# Reviewing a minibinder against a NUDIX ADP-ribose pyrophosphatase

The target is a NUDIX hydrolase, an ADP-ribose pyrophosphatase from candidate-phylum bacteria.

Target sequence: MILKKVNQENEQEIIVRPLAKLKRGEGAKIMAQGNFFKIWQWPQKLYDGSEVTFESVSRADTVTVLALTADKKVIMTKQTQPGFQEFLSLPGGIIDEGEGVLTACKRELLEETGFSSDDWYFLFSGQMNSRIDWANFYLVAKNCQKVAELKPDAGEKISVELFDLNQLVQLVKEKNFRNSDFALWYFQTDGEELKNL

Starting binder: SLFSSSSDEAEKNIFEILAALYELAEEDGDQEQIDLLIFLIKKKSKKDPGFLERVLKFFDENGSLSAEVVERLEEDQ

Modelled complex:
């Protein structure tokens, strides 16, 4: 399989948002909203004809980037926070209101790693949780180049580490690797789409 | 491709990823994830004769599946 190249003109055709596992019913309304989550409610007819109130949760969608340097190194973040063990993850974050998936990917890659690329491909997308309407979109960035230095946050330490692409499968198996949805996708697809990167 | 390997090495990587996914799901009590993994193993077994047998052998040698999961995997085979 060949990955589809993404640009601002074609992303709506190529990047498909996965359907939530619990579809909100007719008349669904937002009943509560915090900083990160919305609680929806709707009337739902049961099999015996009675009606009850169903509810579900949604949140802002996210992006994750498989970012590769020209020499096929994977760009990862290593993070620590007070009270937590150090963990590895692929660059990514929340899609801002009104922001497209590609723009979010470029912004998060730059903000978290200082790297940039003009060479983007759609990898896959998926729902992150069966009870939360929350999609995550994976894009591949090729030929990434460092264009900025990171500024340390007062409460966090973030560093960038480069790994050989062939090490990614081993990192995915580690307990400190945060992108378990990537691991599931790899198992499901046998990693076929990565063979020609 | 950097992910190209012999078919045996590629399959070993897949089984190790499956084991990591299963261990995490069991530790978290995530029954929906366990159900999904069972479904995916069965789906792969339909396309690859002997796949289930190799999975069970891998877990016999390198870890364990709960008896319930083994029973479910062997249903309707």
């Amino acid at each position: 399989m060949i990955l589809k190249k993404v640009n601002q003109e074609n992303e709506q055709e190529i990047i498909v948002r996965p359907l939530a596992k619990l579809k909100r019913g007719e008349g669904a309304k937002i009943m509560a909203q915090g900083n990160f989550f919305k609680i929806w409610q709707w009337p739902q007819k049961l099999y015996d004809g009675s009606e009850v109130t169903f509810e579900s949760v949604s949140r802002a969608d996210t992006v994750t980037v498989l970012a590769l340097t020209a020499d096929k190194k994977v760009i990862m973040t290593k993070q620590t926070q007070p009270g937590f063990q150090e963990f590895l993850s692929l660059p990514g974050g929340i899609i801002d209101e009104g922001e497209g998936v590609l723009t979010a990917c470029k912004r998060e890659l730059l903000e978290e790693t200082g790297f940039s690329s003009d060479d983007w491909y759609f990898l896959f997308s998926g729902q992150m949780n069966s009870r939360i309407d929350w999609a995550n979109f994976y894009l591949v960035a090729k030929n990434c180049q460092k264009v900025a230095e990171l500024k340390p946050d007062a409460g966090e330490k973030i560093s960038v580490e480069l790994f050989d692409l062939n090490q990614l499968v081993q990192l995915v198996k580690e307990k400190n690797f945060r992108n378990s949805d990537f691991a599931l996708w790899y198992f499901q697809t046998d990693g076929e789409e990565l063979k020609n990167l | 491709s950097l992910f190209s390997s012999s078919s045996d090495e590629a399959e070993k990587n897949i089984f190790e990823i499956l084991a990591a996914l299963y261990e995490l799901a069991e530790e978290d009590g995530d029954q929906e994830q366990i159900d999904l993994l069972i479904f995916l193993i069965k789906k792969k077994s339909k396309k690859d004769p002997g796949f289930l047998e190799r999975v069970l052998k891998f877990f016999d040698e390198n870890g364990s599946l709960s008896a319930e999961v083994v029973e479910r995997l062997e249903e309707d085979q």

All structures and outcomes here are computed predictions, and none comes from an experiment.

## L24K

The predicted effect of L24K is stronger binding, and this variant becomes the incumbent. In the binder's first helix, leucine and lysine alike only graze target S180. Elsewhere, binder E23 loses its salt bridge to target K175, and binder L37 comes off target F187. Lysine may suit a partly exposed position better, but the contacts do not explain the gain.

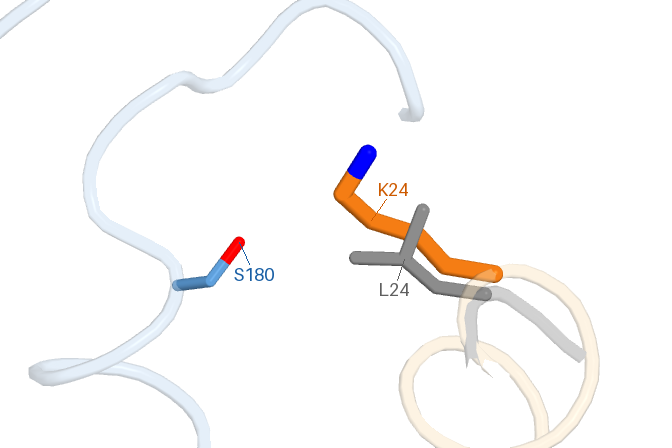
L24K beside target S180, with the old side chain in gray, the new one in orange and the target in blue. These views use one predicted model apiece and draw its polar contacts as dashes; the text follows the consensus of the predictions, so the two can differ.

## I17W

Introduced into the binder, I17W gives a severely compromised predicted affinity. From the first helix, I17 nestles among target V169, V172, A183 and Y186. With tryptophan there, the binder cannot be placed reliably, which suggests that this hydrophobic pocket has no room for a double ring.

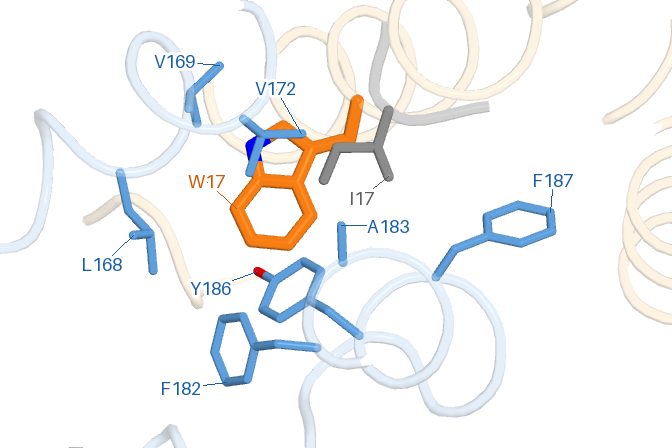
I17W among target V169, V172, A183, Y186 and F187.

## K44Y

With K44Y on the binder, predicted binding is far down against the incumbent. K44, in the second helix, lies against target F187, hydrogen-bonds to its backbone and forms a salt bridge with target D190. The variant has no trustworthy bound structure, plausibly because tyrosine lacks both the charge and the flexibility to do these jobs.

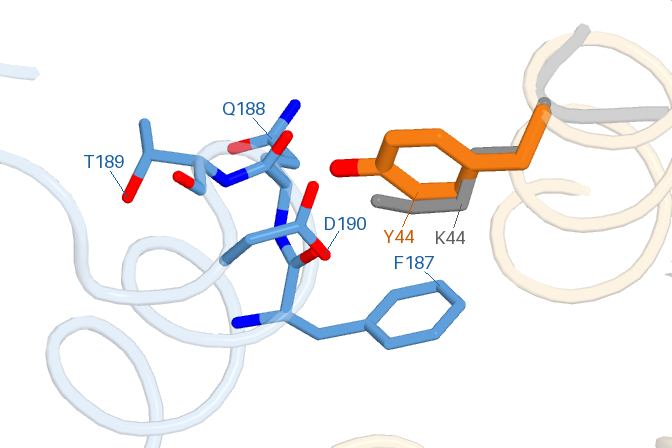
K44Y near target F187, Q188 and D190, with the variant laid onto the earlier design's pose.

## L37F

The expected effect of L37F is much weaker binding. In the incumbent, this second-helix leucine only brushes target L184, and the swap leaves the binding mode uncertain. So light a contact explains little, though a rigid ring may crowd the interface or the binder's own helices.

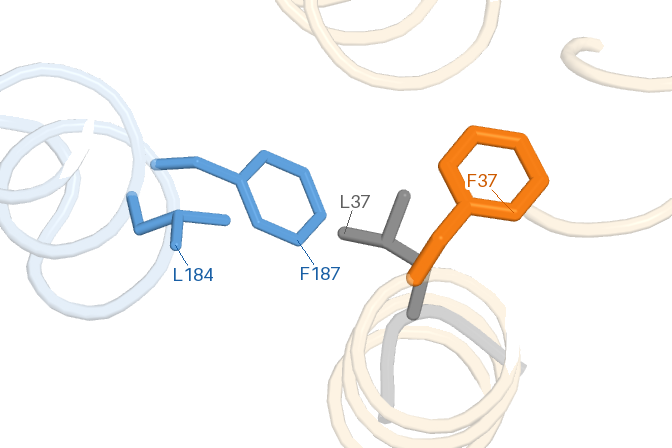
L37F beside target L184 and F187.

## E16K

E16K lowers the predicted affinity. Binder E16, in the first helix, rests against target K173 and pairs with its charge, whereas the lysine lies against target V169. The salt bridge from binder E27 to target K175 also goes, while binder F3 gains target L194. Trading an acid for a base beside a target lysine is the probable cost.

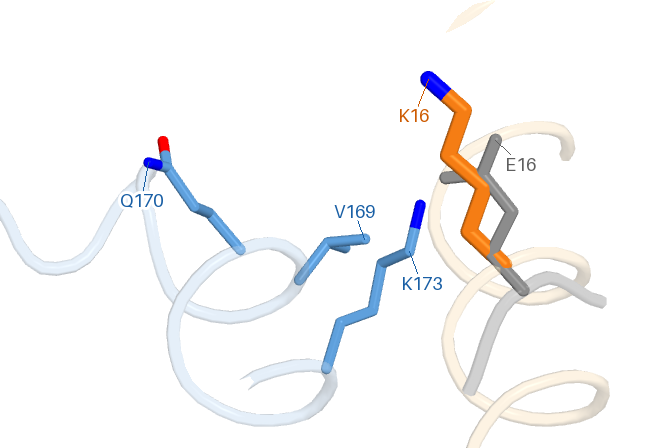
E16K near target V169, Q170 and K173.

## E16N, I17M and E32K

With E16N, I17M and E32K together, predicted binding is sharply down, and no dependable complex emerges. The swaps remove the acid paired with target K173, reshape the side chain in the hydrophobic pocket, and replace the second-helix glutamate that hydrogen-bonds to target S130. Any of them could be responsible.

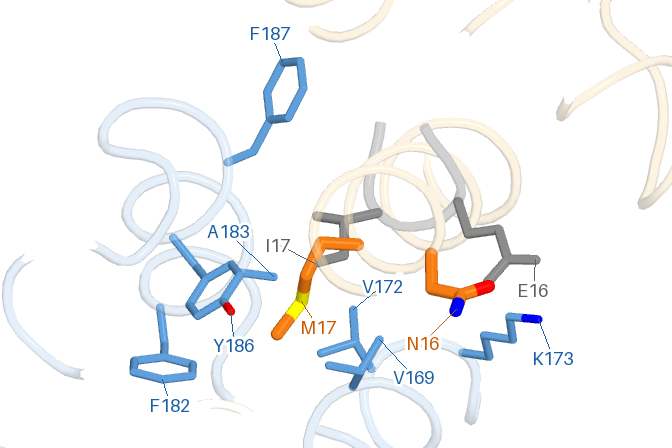
I17M and E16N near target V169, V172, K173, A183 and Y186.

## E27S

E27S is predicted to make binding neither stronger nor weaker, so the incumbent stays. Serine at this first-helix position gives up the salt bridge to target K175 and finds no lasting partner. Meanwhile binder F3 settles against target V169, Y186 and L194. The bridge appears dispensable, although that added packing could mask a cost.

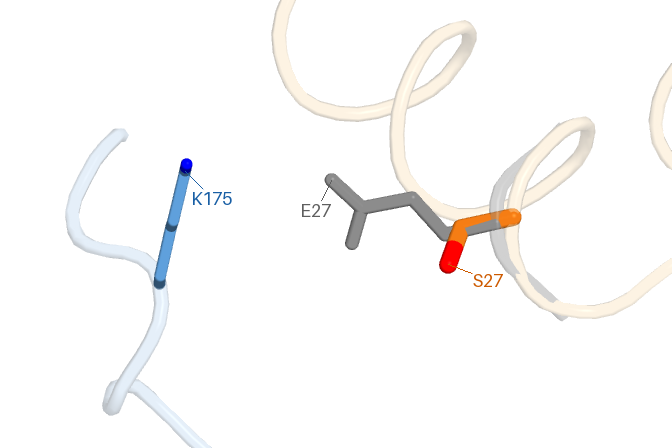
E27S near target K175.

## E27P

E27P leaves the modelled affinity badly compromised. Proline loses the same bridge to target K175 that serine does, so that loss alone is a poor explanation. More likely, proline distorts the first helix, since it lacks the amide hydrogen that helical bonding needs.

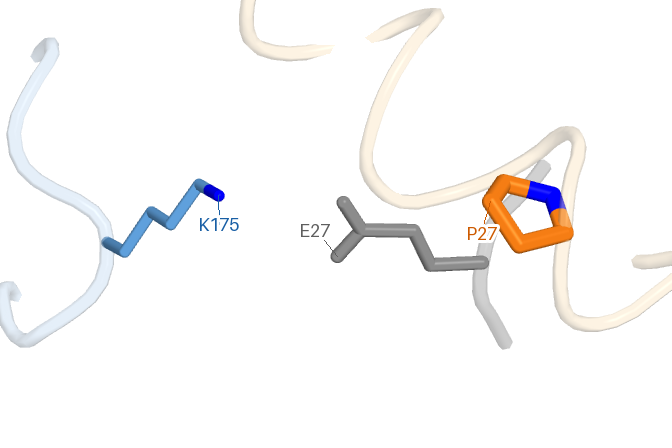
E27P near target K175.

## E71K

With E71K, predicted binding is flat against the incumbent, and the swap is not kept. Neither residue at this fourth-helix position holds a contact with the target, which probably explains why the charge reversal is tolerated. Binder I17 loses touch with target V169 at no evident cost.

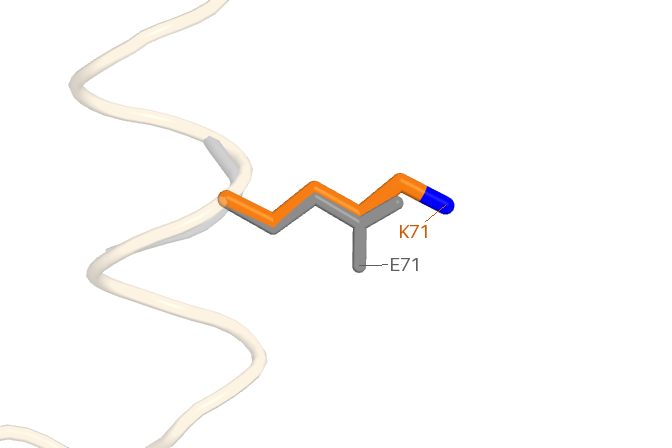
E71K, with no target residue close enough to be drawn.

## L2H, Q33M and L40I

The predicted effect of L2H, Q33M and L40I together is tighter binding, and all three join L24K in the new incumbent. In the N-terminal loop, H2 skims target N166, where leucine had no steady partner. In the second helix, M33 packs against target L184, which glutamine only grazed, and I40 keeps leucine's contacts with target F187 and Q188. Binder F3 gains target L165, V169 and L194, while binder I17 loses V169. Fuller hydrophobic coverage is a reasonable explanation, but no single swap can take the credit.

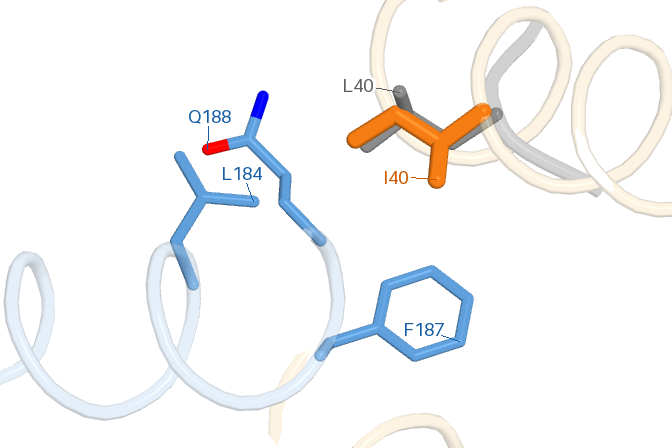
L40I beside target L184, F187 and Q188.

## E23D, E32S and L37R

Introduced together, E23D, E32S and L37R greatly reduce the predicted affinity, and the variant has no convincing placement. In the incumbent, E23 leans on target K175, E32 hydrogen-bonds to target S130, and L37 now sits against target F187. Burying arginine's charge by that ring looks costly, but shortening the two glutamates may also matter.

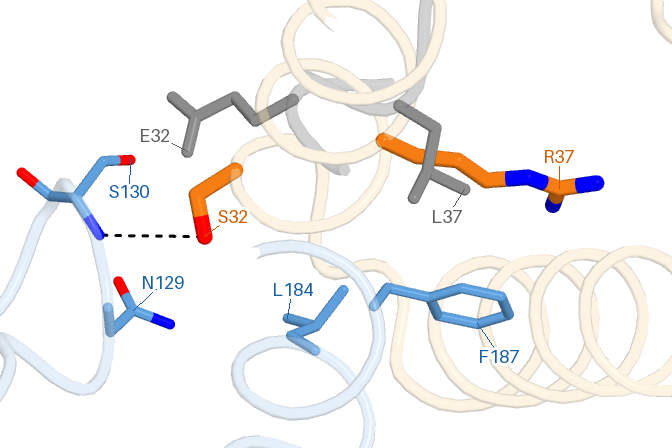
E32S and L37R near target N129, S130, L184 and F187.

## F3Y

With F3Y, predicted binding is about level, and the incumbent stands. From the N-terminal loop, F3 covers target L165, N166, V169, L194 and K195, yet tyrosine keeps no steady contact. Binder E23 also leaves target K175. Losing this packing at so little cost suggests that the loop is mobile and contributes less than its contacts imply.

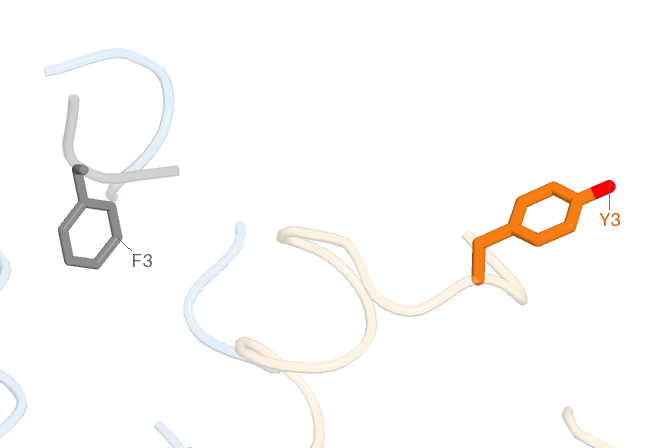
F3Y, with the old binder laid onto the new pose and no target residue close enough to be drawn.

## E23Y, E32R and I40V

E23Y, E32R and I40V together are expected to weaken binding. Y23 drops the contact with target K175. R32 exchanges the hydrogen bond to target S130 for a place against target R131, bringing like charges together, while V40 still reaches target F187 and Q188. Binder F3 loses target V169, and binder K24 loses a contact it had with K175. Repulsion is a plausible cause, though no variant isolates it.

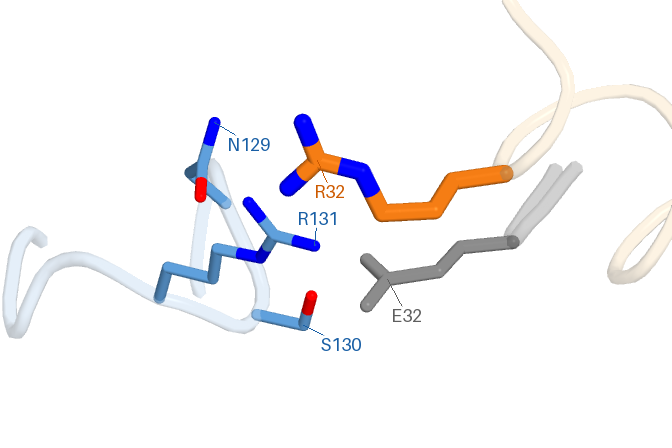
E32R near target N129, S130 and R131.

## A20Y

A20Y gives a lower predicted affinity. The first-helix alanine lightly touches target K173, E174 and K175, whereas tyrosine presses against target K173 and A183. Binder N13 gains a hydrogen bond to target Q170 but stops packing against K173, and binder F3 and E23 lose target L194 and K175, respectively. The ring may win its contacts by nudging the helix out of place.

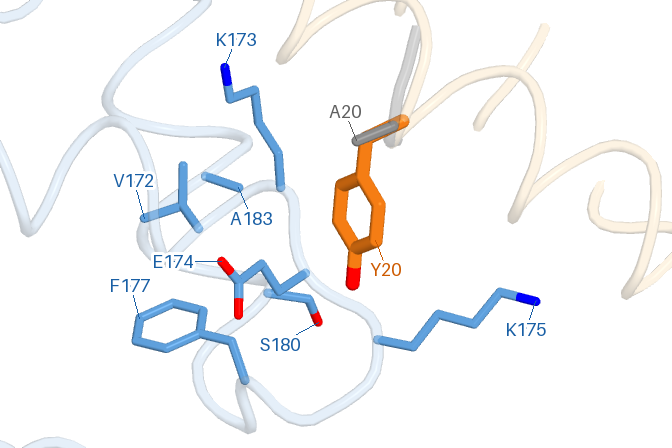
A20Y among target K173, E174, K175, S180 and A183.

## I17V, L18W and L36S

With I17V, L18W and L36S, predicted binding falls steeply. V17 keeps the same pocket partners, and its neighbor W18 meets target F187 as leucine did. In the second helix, S36 retains only a trace of leucine's packing against target L184. Binder F3 loses target L165, V169 and L194. Binder L21 gains target S180, and binder K24 and E32 hydrogen-bond to the target backbone at F177 and S130, evidently without compensating. Poorer hydrophobic fit seems likely, but the blame cannot be divided.

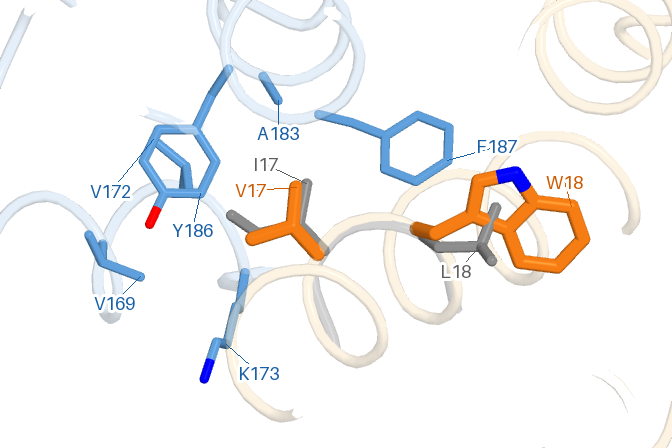
I17V and L18W near target V172, K173, A183, Y186 and F187.

## L18Y

The computed effect of L18Y is far weaker binding. Tyrosine still meets target F187, as does binder L21 now, and binder N13 gains a hydrogen bond to target Q170, while binder K24 loses target K175. These shifts do not account for so large a drop. An aromatic residue may simply be too bulky here, which would also fit the variant containing W18.

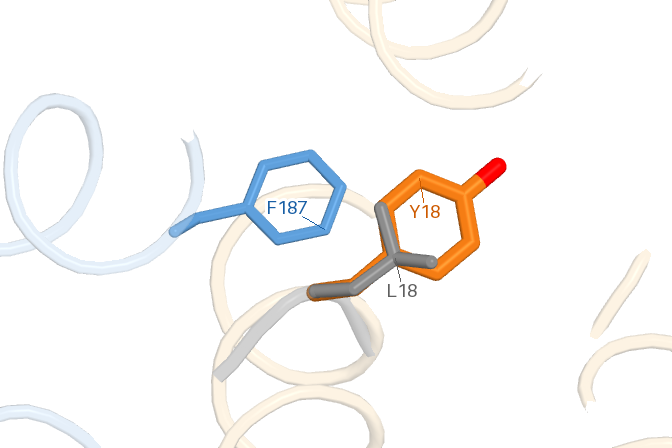
L18Y beside target F187.

## I17L, L18F and K44H

I17L, L18F and K44H together sharply cut the predicted affinity and leave the complex unresolved. The swaps change the branching in the pocket and put another ring beside target F187. They also remove the lysine that bonds to the target backbone at F187 and Q188 and pairs with target D190. Each position has already proved sensitive on its own, so all three are suspects.

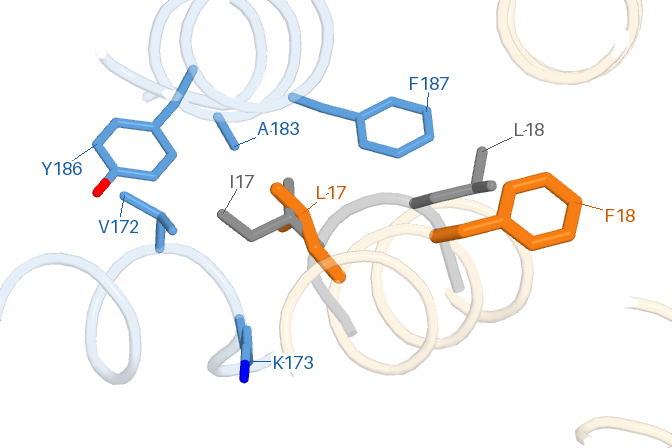
I17L and L18F near target V172, K173, A183, Y186 and F187.

## The final design

The best design carries L2H, L24K, Q33M and L40I. It is predicted to bind far better than the starting binder, with a confidently modelled interface.

Final binder: SHFSSSSDEAEKNIFEILAALYEKAEEDGDQEMIDLLIFIIKKKSKKDPGFLERVLKFFDENGSLSAEVVERLEEDQ

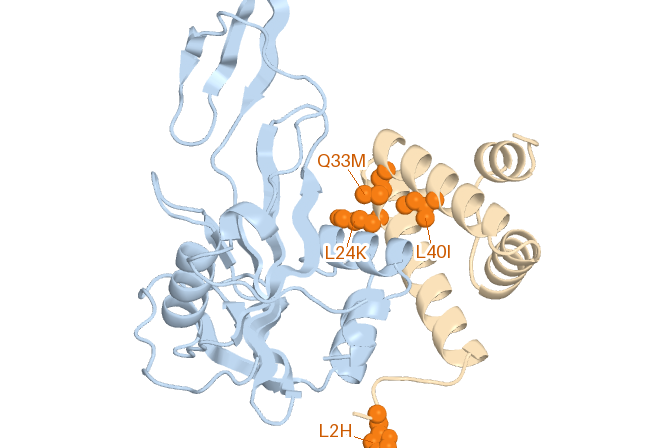
The whole final complex, with the target in pale blue, the binder in pale orange and side chains that differ from the start as orange spheres.

## What this target wants

The predictions favor closely fitting aliphatic side chains over the target's helical patch around V172, A183, L184, Y186 and F187. Binder I17 occupies the pocket, while I14, L18, L37, I40 and I41 surround target F187. Binder L21, M33 and L36 cover target L184, though the evidence for M33 and I40 comes from a combined swap. Position 20 appears to need a small residue.

Around this core, the predictions favor binder K44 opposite target D190, E16 opposite target K173, and lysine over leucine at binder position 24. Less certainly, they favor keeping binder E32 near target S130 and R131. Binder positions 3, 27 and 71 each tolerate a swap.

The changes they disfavor are aromatic rings at binder positions 17, 18, 20, 37 and 44, proline at position 27, and positive charge facing target K173 or, tentatively, R131. Added contacts alone are a poor guide, since several variants gain some and are still predicted to bind more weakly.